The binder covers a surface of the Eubacteriales UPF0102 protein EDD77_10779 made up of an exposed strand, the loop leading into it, the face of a neighboring helix and a short helical turn bearing a tryptophan and a tyrosine. It is a 66-residue minibinder that lays its first strand along the target's strand and sets its helix against the tryptophan. All structures and outcomes here come from a computer model's assessment of the interface, not from measurement.

Target sequence: MNTQDTGRRGEAAAARYYMNRGYKLLDHNYKTRQGELDLVLQKGELVVIAEVKTRAENAWYRPQEAVTRAKQRRILLAAQSYLQTNGLLEKMIRFDVVEALTLPQGGFAIHCIRDAFQA

Starting binder: MIIKLRKGESLFIFDDDVDVVLEVVESTDKFIKFRRDGELHVVPARDFPKFLKKLLEEKKKKKKKR

Structure prediction before any mutation:
């Protein structure tokens, strides 16, 4: 299993986490010239933009790394583009960071850091 | 355990079409205390990922019996 496949599965696991909590998945892997969004979700009047960080099994014992300010800016620009294009600018927006941690012999643990940064 | 798990957070564990949800009660560098199905568990932080996988495997076995 290569790194790209693991990351794709981590994003799917994160999406399942949100859908189990009543969110609707609006889009995934939305890309612009300025940045990209991993997951776009909605529950009622709340739109969540989730950055998914898939971490290998040994990452359970290493320090977490914050999303850099440069990455945050790129996410914010891509989110603005998405919200404008899809008529969602008037919704409440929350930016989450979701850690998809691999388990021994397969599977994921999802740790959601809600409201990890703001516009 | 280096992952910051906060009191009251739910940890979602998933493999294939089986999942388990845990409510974190306390998390330190040495142990994770959590609640599952009303029962309190304490697991060494170092062993937590293996314990989570064990929970999924137990649920898979119960699902196959149906």

Substitutions are always in the binder, and each variant is compared with the parent sequence, the best design up to that point.

The first variant combines Lys4Glu and Asp15Val. The backbone of Lys4 hydrogen bonds to target His111, and Asp15 rests against target Gly107. By the model, the pair is less likely to bind, and no reliable pose emerges. Reversing one charge or removing the other could be responsible.

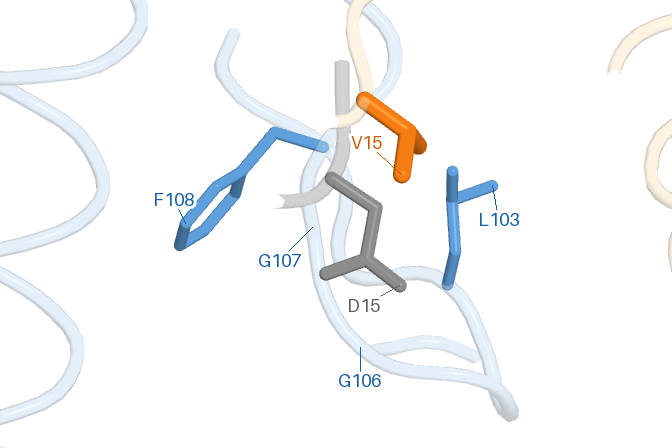
Asp15Val near target Leu103, Gly106, Gly107 and Phe108, with the old side chain gray, the new one orange and target residues blue. The close-ups each come from a single predicted structure, whose polar contacts are dashed; some don't hold up in repeat predictions, and the text doesn't count them.

Phe14Leu comes with Asp17His. Phe14 lies against target Ala13 and Arg16 and pairs its backbone with target Phe108, while the backbone of Asp17 hydrogen bonds to the same arginine. The model finds binding less likely and cannot place the binder with confidence. Leucine may cover the helix face less well than a flat ring, and histidine removes a negative charge near the arginine.

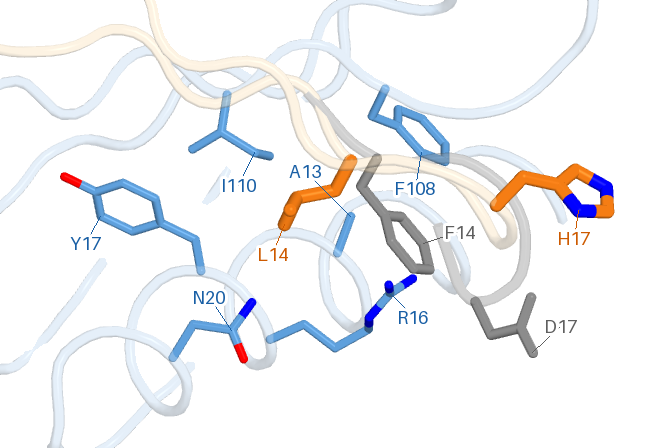
Phe14Leu and Asp17His with target Ala13, Arg16, Tyr17, Asn20, Phe108 and Ile110.

Phe14Leu is next paired with Leu11Tyr, which replaces a leucine lying against target His111. This variant is also predicted to be less likely to bind, with an uncertain pose. The shared loss of the Phe14 ring is a plausible cause, though neither variant isolates it.

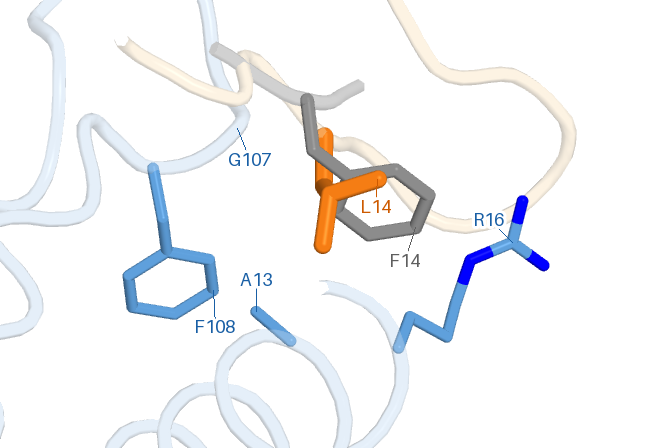
Phe14Leu with target Ala13, Arg16, Gly107 and Phe108.

Ile2Pro and Glu9Asp alter the N-terminal loop and the start of the strand. Ile2 makes a backbone hydrogen bond with target Trp60 and touches target Tyr61, Arg62 and Pro63; Glu9 hydrogen bonds to target His111. The model rates the variant more likely to bind, and both substitutions enter the parent sequence. Pro2 only grazes target Pro63 and Gln64, but the shorter Asp9 keeps the hydrogen bond and also sits against the histidine. Binder Phe14 gains contact with target Ile110, while Met1 leaves target Trp60 and Ile3 leaves target His111. A closer fit along the strand, or a loop stiffened by proline, may outweigh those losses.

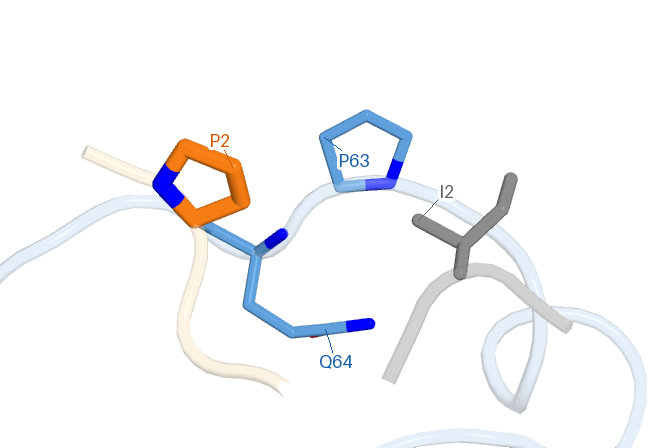
Ile2Pro with target Pro63 and Gln64, the old binder superimposed on the new pose.

Leu56Ala shortens a helix residue that only brushes target Leu103. Binding becomes far less likely in the model, which no longer settles on a pose. So faint a contact does not explain the result; the leucine may instead support the binder's own fold.

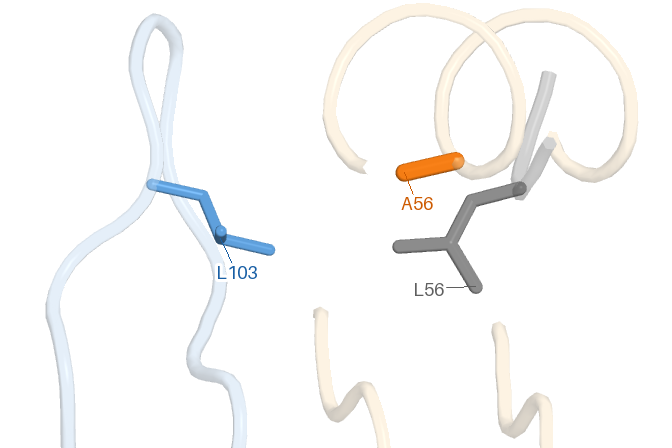
Leu56Ala beside target Leu103.

Ile13Val trims one carbon from a strand residue touching target Ala109. This variant is more likely to bind, by the model, and becomes the parent sequence. Valine keeps the contact, and binder Asp15 gains a hydrogen bond to the backbone of target Gly107. Valine suits strands, and its smaller size may let the two chains sit together more easily.

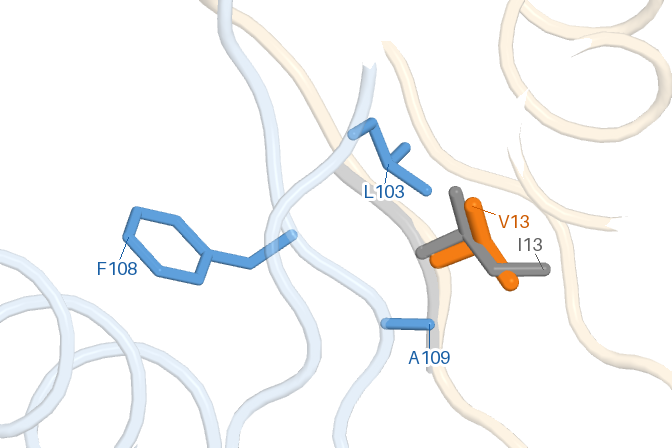
Ile13Val with target Leu103, Phe108 and Ala109.

Phe14Asp and Leu56Val replace the ring lying against target Ala13, Arg16 and Phe108, and the leucine at the edge of target Leu103. The computed outcome is a variant far less likely to bind. Asp14 keeps the backbone pairing and forms a salt bridge with target Arg16, but the ring's packing is gone, and Val56 has no lasting target contact. Binder Val13 also loses target Ala109, and Asp15 loses its hydrogen bond. The salt bridge apparently cannot offset these losses, although shortening Leu56 could itself account for much of the drop.

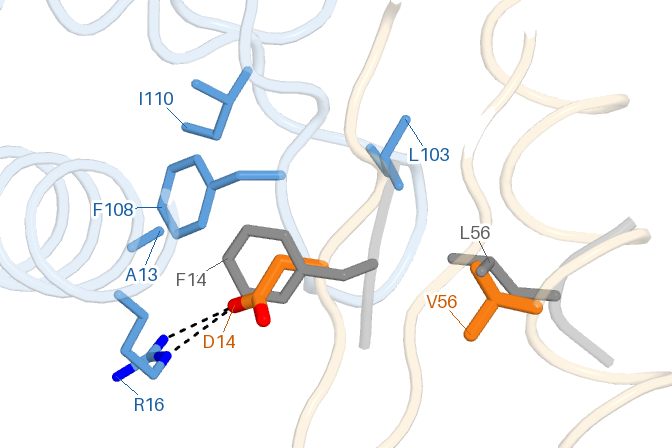
Phe14Asp and Leu56Val with target Ala13, Arg16, Leu103, Phe108 and Ile110.

In the variant with Met1Leu and Pro49Leu, the old methionine scarcely reaches target Ala66, whereas the proline lies against target Trp60 and Pro104. The model judges it less likely to bind. Leu49 keeps both partners, Leu1 meets target Tyr61, and binder Ile3 shifts from target Glu99 and Ile113 toward Trp60 and Leu101. These contacts offer no clear explanation, though proline may help shape the start of the binder's helix.

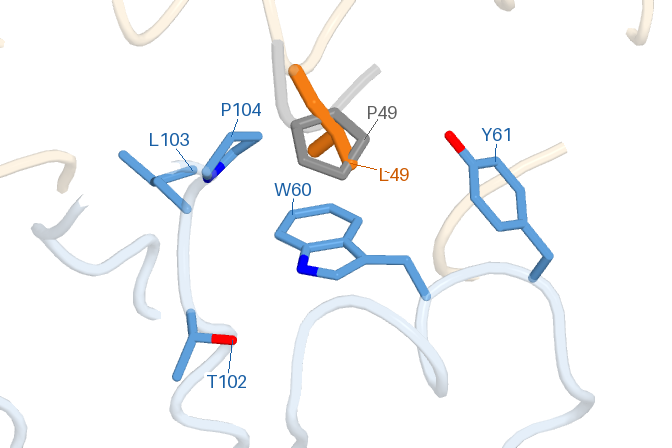
Pro49Leu with target Trp60, Tyr61, Thr102, Leu103 and Pro104.

Leu11Gln and Ala45Asn put amides in place of the leucine on target His111 and an alanine just within reach of target Trp60 and Tyr61. This leaves the binder far less likely to bind, according to the model, and without a dependable pose. Either polar group could be poorly accommodated where a nonpolar side chain meets an aromatic ring.

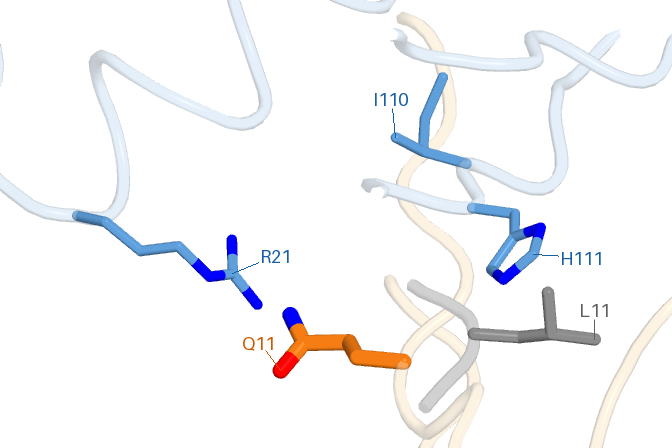
Leu11Gln with target Arg21, Ile110 and His111, the variant superimposed on the earlier design's pose.

Leu11Tyr returns with Asp15Thr. Leu11 still touches target His111, and Asp15 both contacts and hydrogen bonds to target Gly107. The modelled chance of binding falls sharply, and the pose is unresolved. Tyrosine may be too bulky here, or threonine may not replace the carboxylate at the target's loop. Both positions have now changed in more than one unfavorable variant, but never alone.

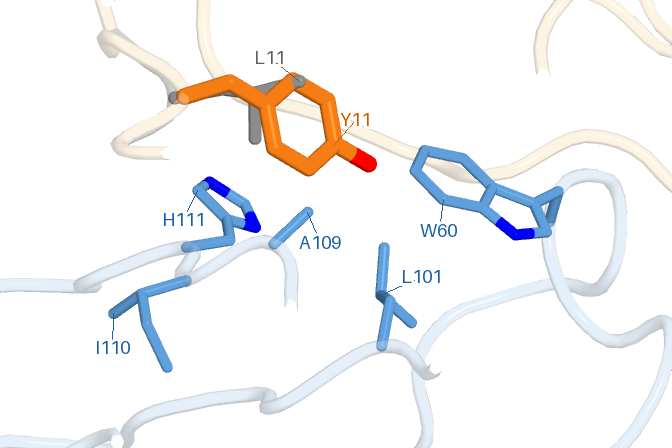
Leu11Tyr with target Trp60, Leu101, Ala109, Ile110 and His111.

Ile3Val is combined with Phe12His. Ile3 bonds through its backbone to target Gln64 and touches target Glu99 and Ile113; Phe12 lies against target Tyr17 and Ile110 and pairs with the backbone of the latter. The prediction is that binding is less likely. Val3 keeps its side-chain contacts but not the backbone bond. His12 retains the tyrosine contact and strand pairing and hydrogen bonds to target Arg21, yet no longer packs against Ile110. Binder Phe14 and Asp15 also lose contacts, so a smaller, more polar ring may seat the strand less well.

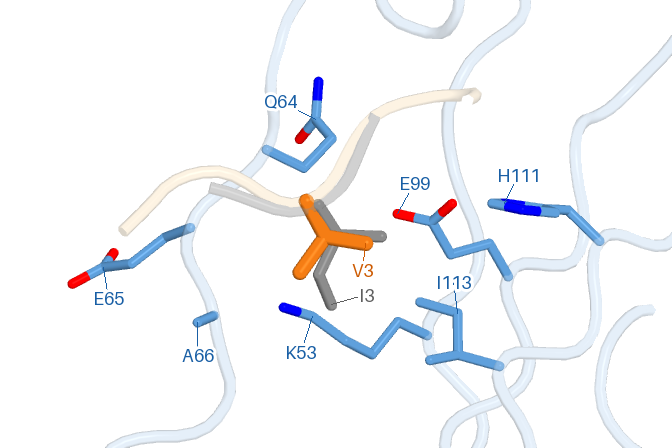
Ile3Val with target residues including Gln64, Glu99, His111 and Ile113.

Lys53Gln changes a helix residue that hydrogen bonds to the backbone of target Gln105 and Gly106. On its own, it makes the binder less likely to bind in the model. Glutamine bonds to and rests against Gln105 but misses Gly106, and binder Asp15 loses its bond to target Gly107. Lysine's long reach and charged tip probably suit the loop's backbone carbonyls better.

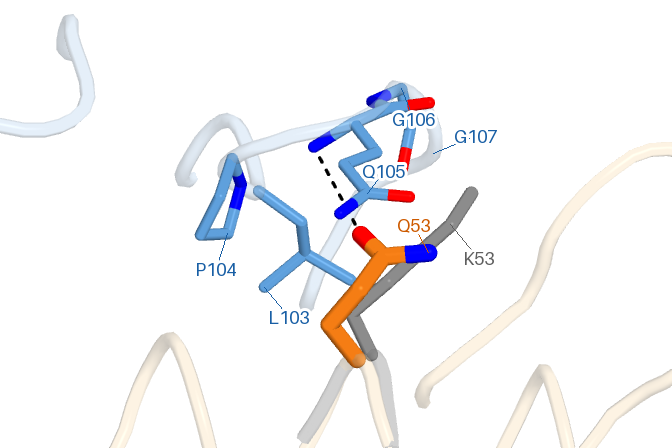
Lys53Gln beside the target segment from Leu103 to Gly107.

Phe12Gln and Phe48Tyr alter the ring on target Tyr17 and Ile110 and the ring on target Trp60. By the model, this variant is far less likely to bind, and its placement is uncertain. As with histidine, a polar residue at position 12 may cover the nonpolar patch poorly, but the added hydroxyl at position 48 could also be costly.

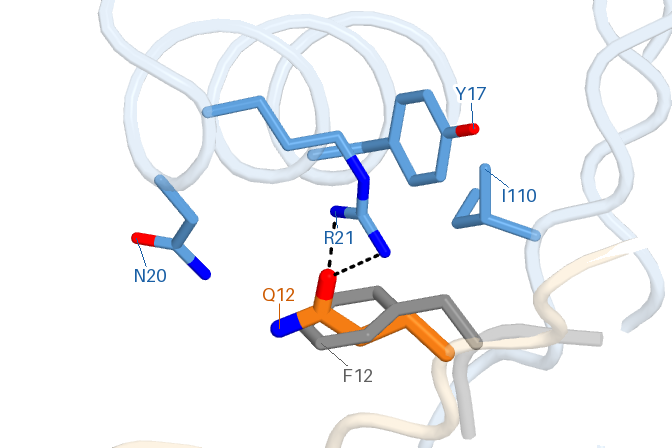
Phe12Gln with target Tyr17, Asn20, Arg21 and Ile110.

Met1Leu is tried with Leu52Tyr. The methionine makes only glancing contact with target Ala66, while Leu52 packs against target Leu103. The model considers binding much less likely and yields no trustworthy pose. Tyrosine may crowd the junction between the binder's helix and the target, though Met1Leu has not been tested separately.

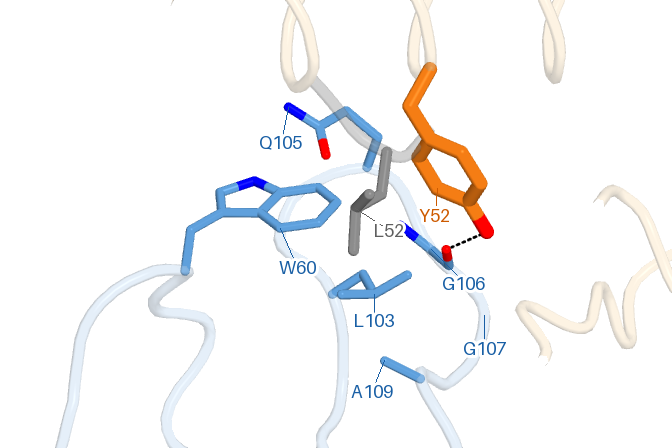
Leu52Tyr with target Trp60, Leu103, Gln105, Gly106, Gly107 and Ala109.

Lys4Asn accompanies Phe14Tyr. Lys4 now only skims target His111, and Phe14 contacts target Ala13, Arg16 and Phe108. The variant is computed to be more likely to bind, so both substitutions carry forward. Asn4 lightly touches target His111 and Ile113, while Tyr14 keeps Ala13, Arg16 and the backbone pairing with Phe108. Binder Phe12 extends to target Arg16 and Asn20, and Pro2 meets target Trp60, although Ile3 and Val13 lose their packing. Unlike leucine or aspartate, tyrosine preserves a flat ring against the helix, and its hydroxyl may suit the polar surroundings. The contribution of Asn4 cannot be separated.

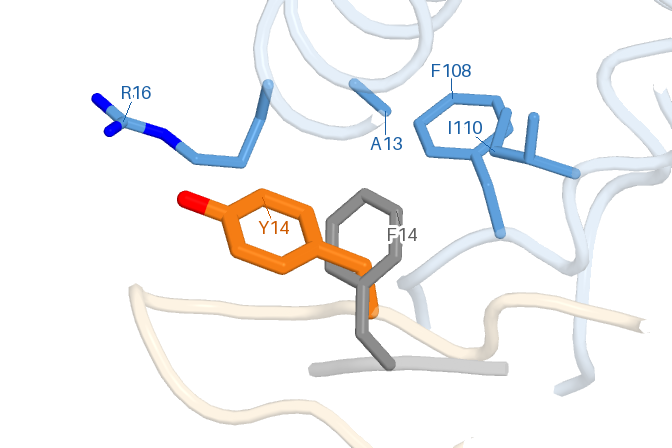
Phe14Tyr with target Ala13, Arg16, Phe108 and Ile110.

Ile3Val is now tested alone, in a parent sequence where Ile3 has no persistent target contact. The model finds it about as likely to bind, and it is not kept. Valine touches target Pro63 and Gln64 without evident benefit. This points toward Phe12His as the cause of the earlier decline, though the parent sequence differed then.

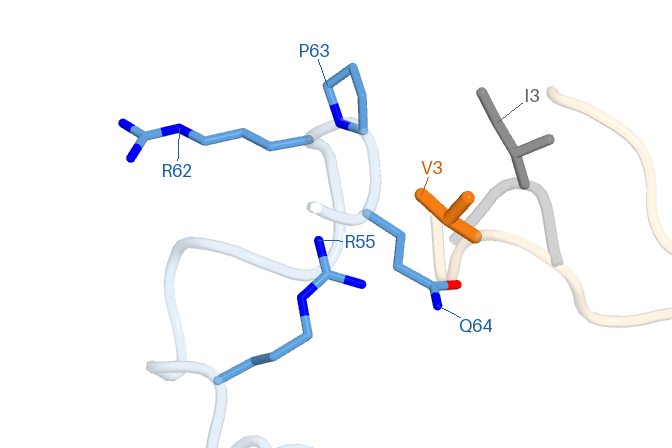
Ile3Val with target Arg55, Arg62, Pro63 and Gln64.

Arg46Lys and Lys50Ser change two helix residues, the first bonded through its backbone to target Tyr61 and the second just grazing target Pro104. The predicted likelihood of binding is essentially unchanged, and the parent sequence stays. Both contacts survive, probably because neither depends much on the side chain.

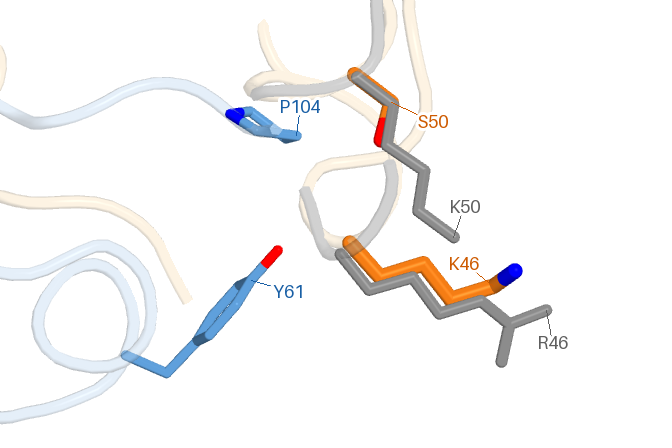
Arg46Lys and Lys50Ser with target Tyr61 and Pro104.

Arg46Lys alone changes the residue bonded to target Tyr61. Again the variant is neither more nor less likely to bind, by the model, and is not adopted. Lysine keeps the hydrogen bond, as expected for one made by the backbone.

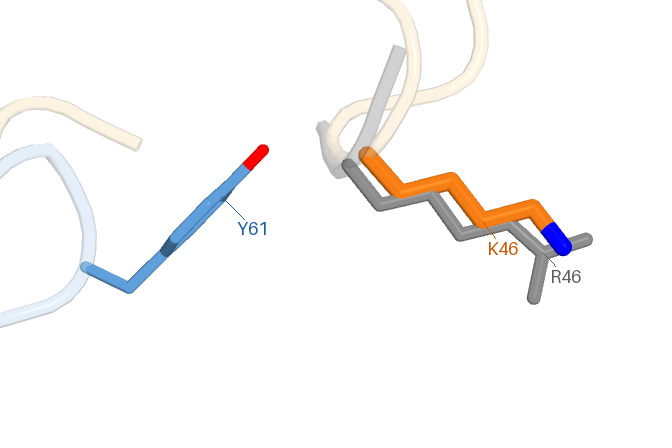
Arg46Lys beside target Tyr61.

The best design overall carries Ile2Pro, Lys4Asn, Glu9Asp, Ile13Val and Phe14Tyr. The model rates it far more likely to bind than the starting binder and is confident in its interface.

Final binder: MPINLRKGDSLFVYDDDVDVVLEVVESTDKFIKFRRDGELHVVPARDFPKFLKKLLEEKKKKKKKR

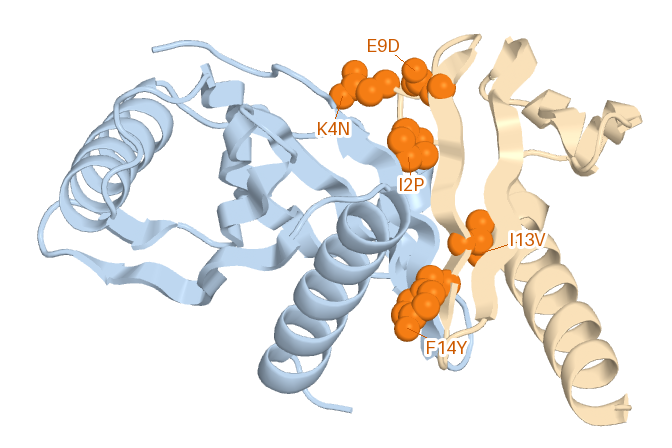
The final complex, with the target pale blue, the binder pale orange and side chains that differ from the start as orange spheres.

For this target, the predictions favor a binder strand paired with the backbone of target Phe108 and Ile110, with aromatic rings at binder positions 12 and 14 covering target Ala13, Arg16, Tyr17 and Asn20. Along that strand they favor aspartate at 9 and leucine at 11 against target His111, valine at 13, and aspartate at 15 beside target Gly107. On the binder's helix, they favor keeping Phe48, Pro49 and Leu52 around target Trp60, Leu103 and Pro104, Lys53 for the loop backbone, and Leu56 despite its slight contact. Binder positions 3, 46 and 50 tolerate the modest changes tried on the final design.

The predictions argue against shortening Leu56, replacing Lys53 with glutamine, trading either strand ring for a smaller or more polar side chain, and putting tyrosine at 11 or 52. Only Ile13Val, Leu56Ala and Lys53Gln shift the outcome as single substitutions, so the other preferences are more tentative.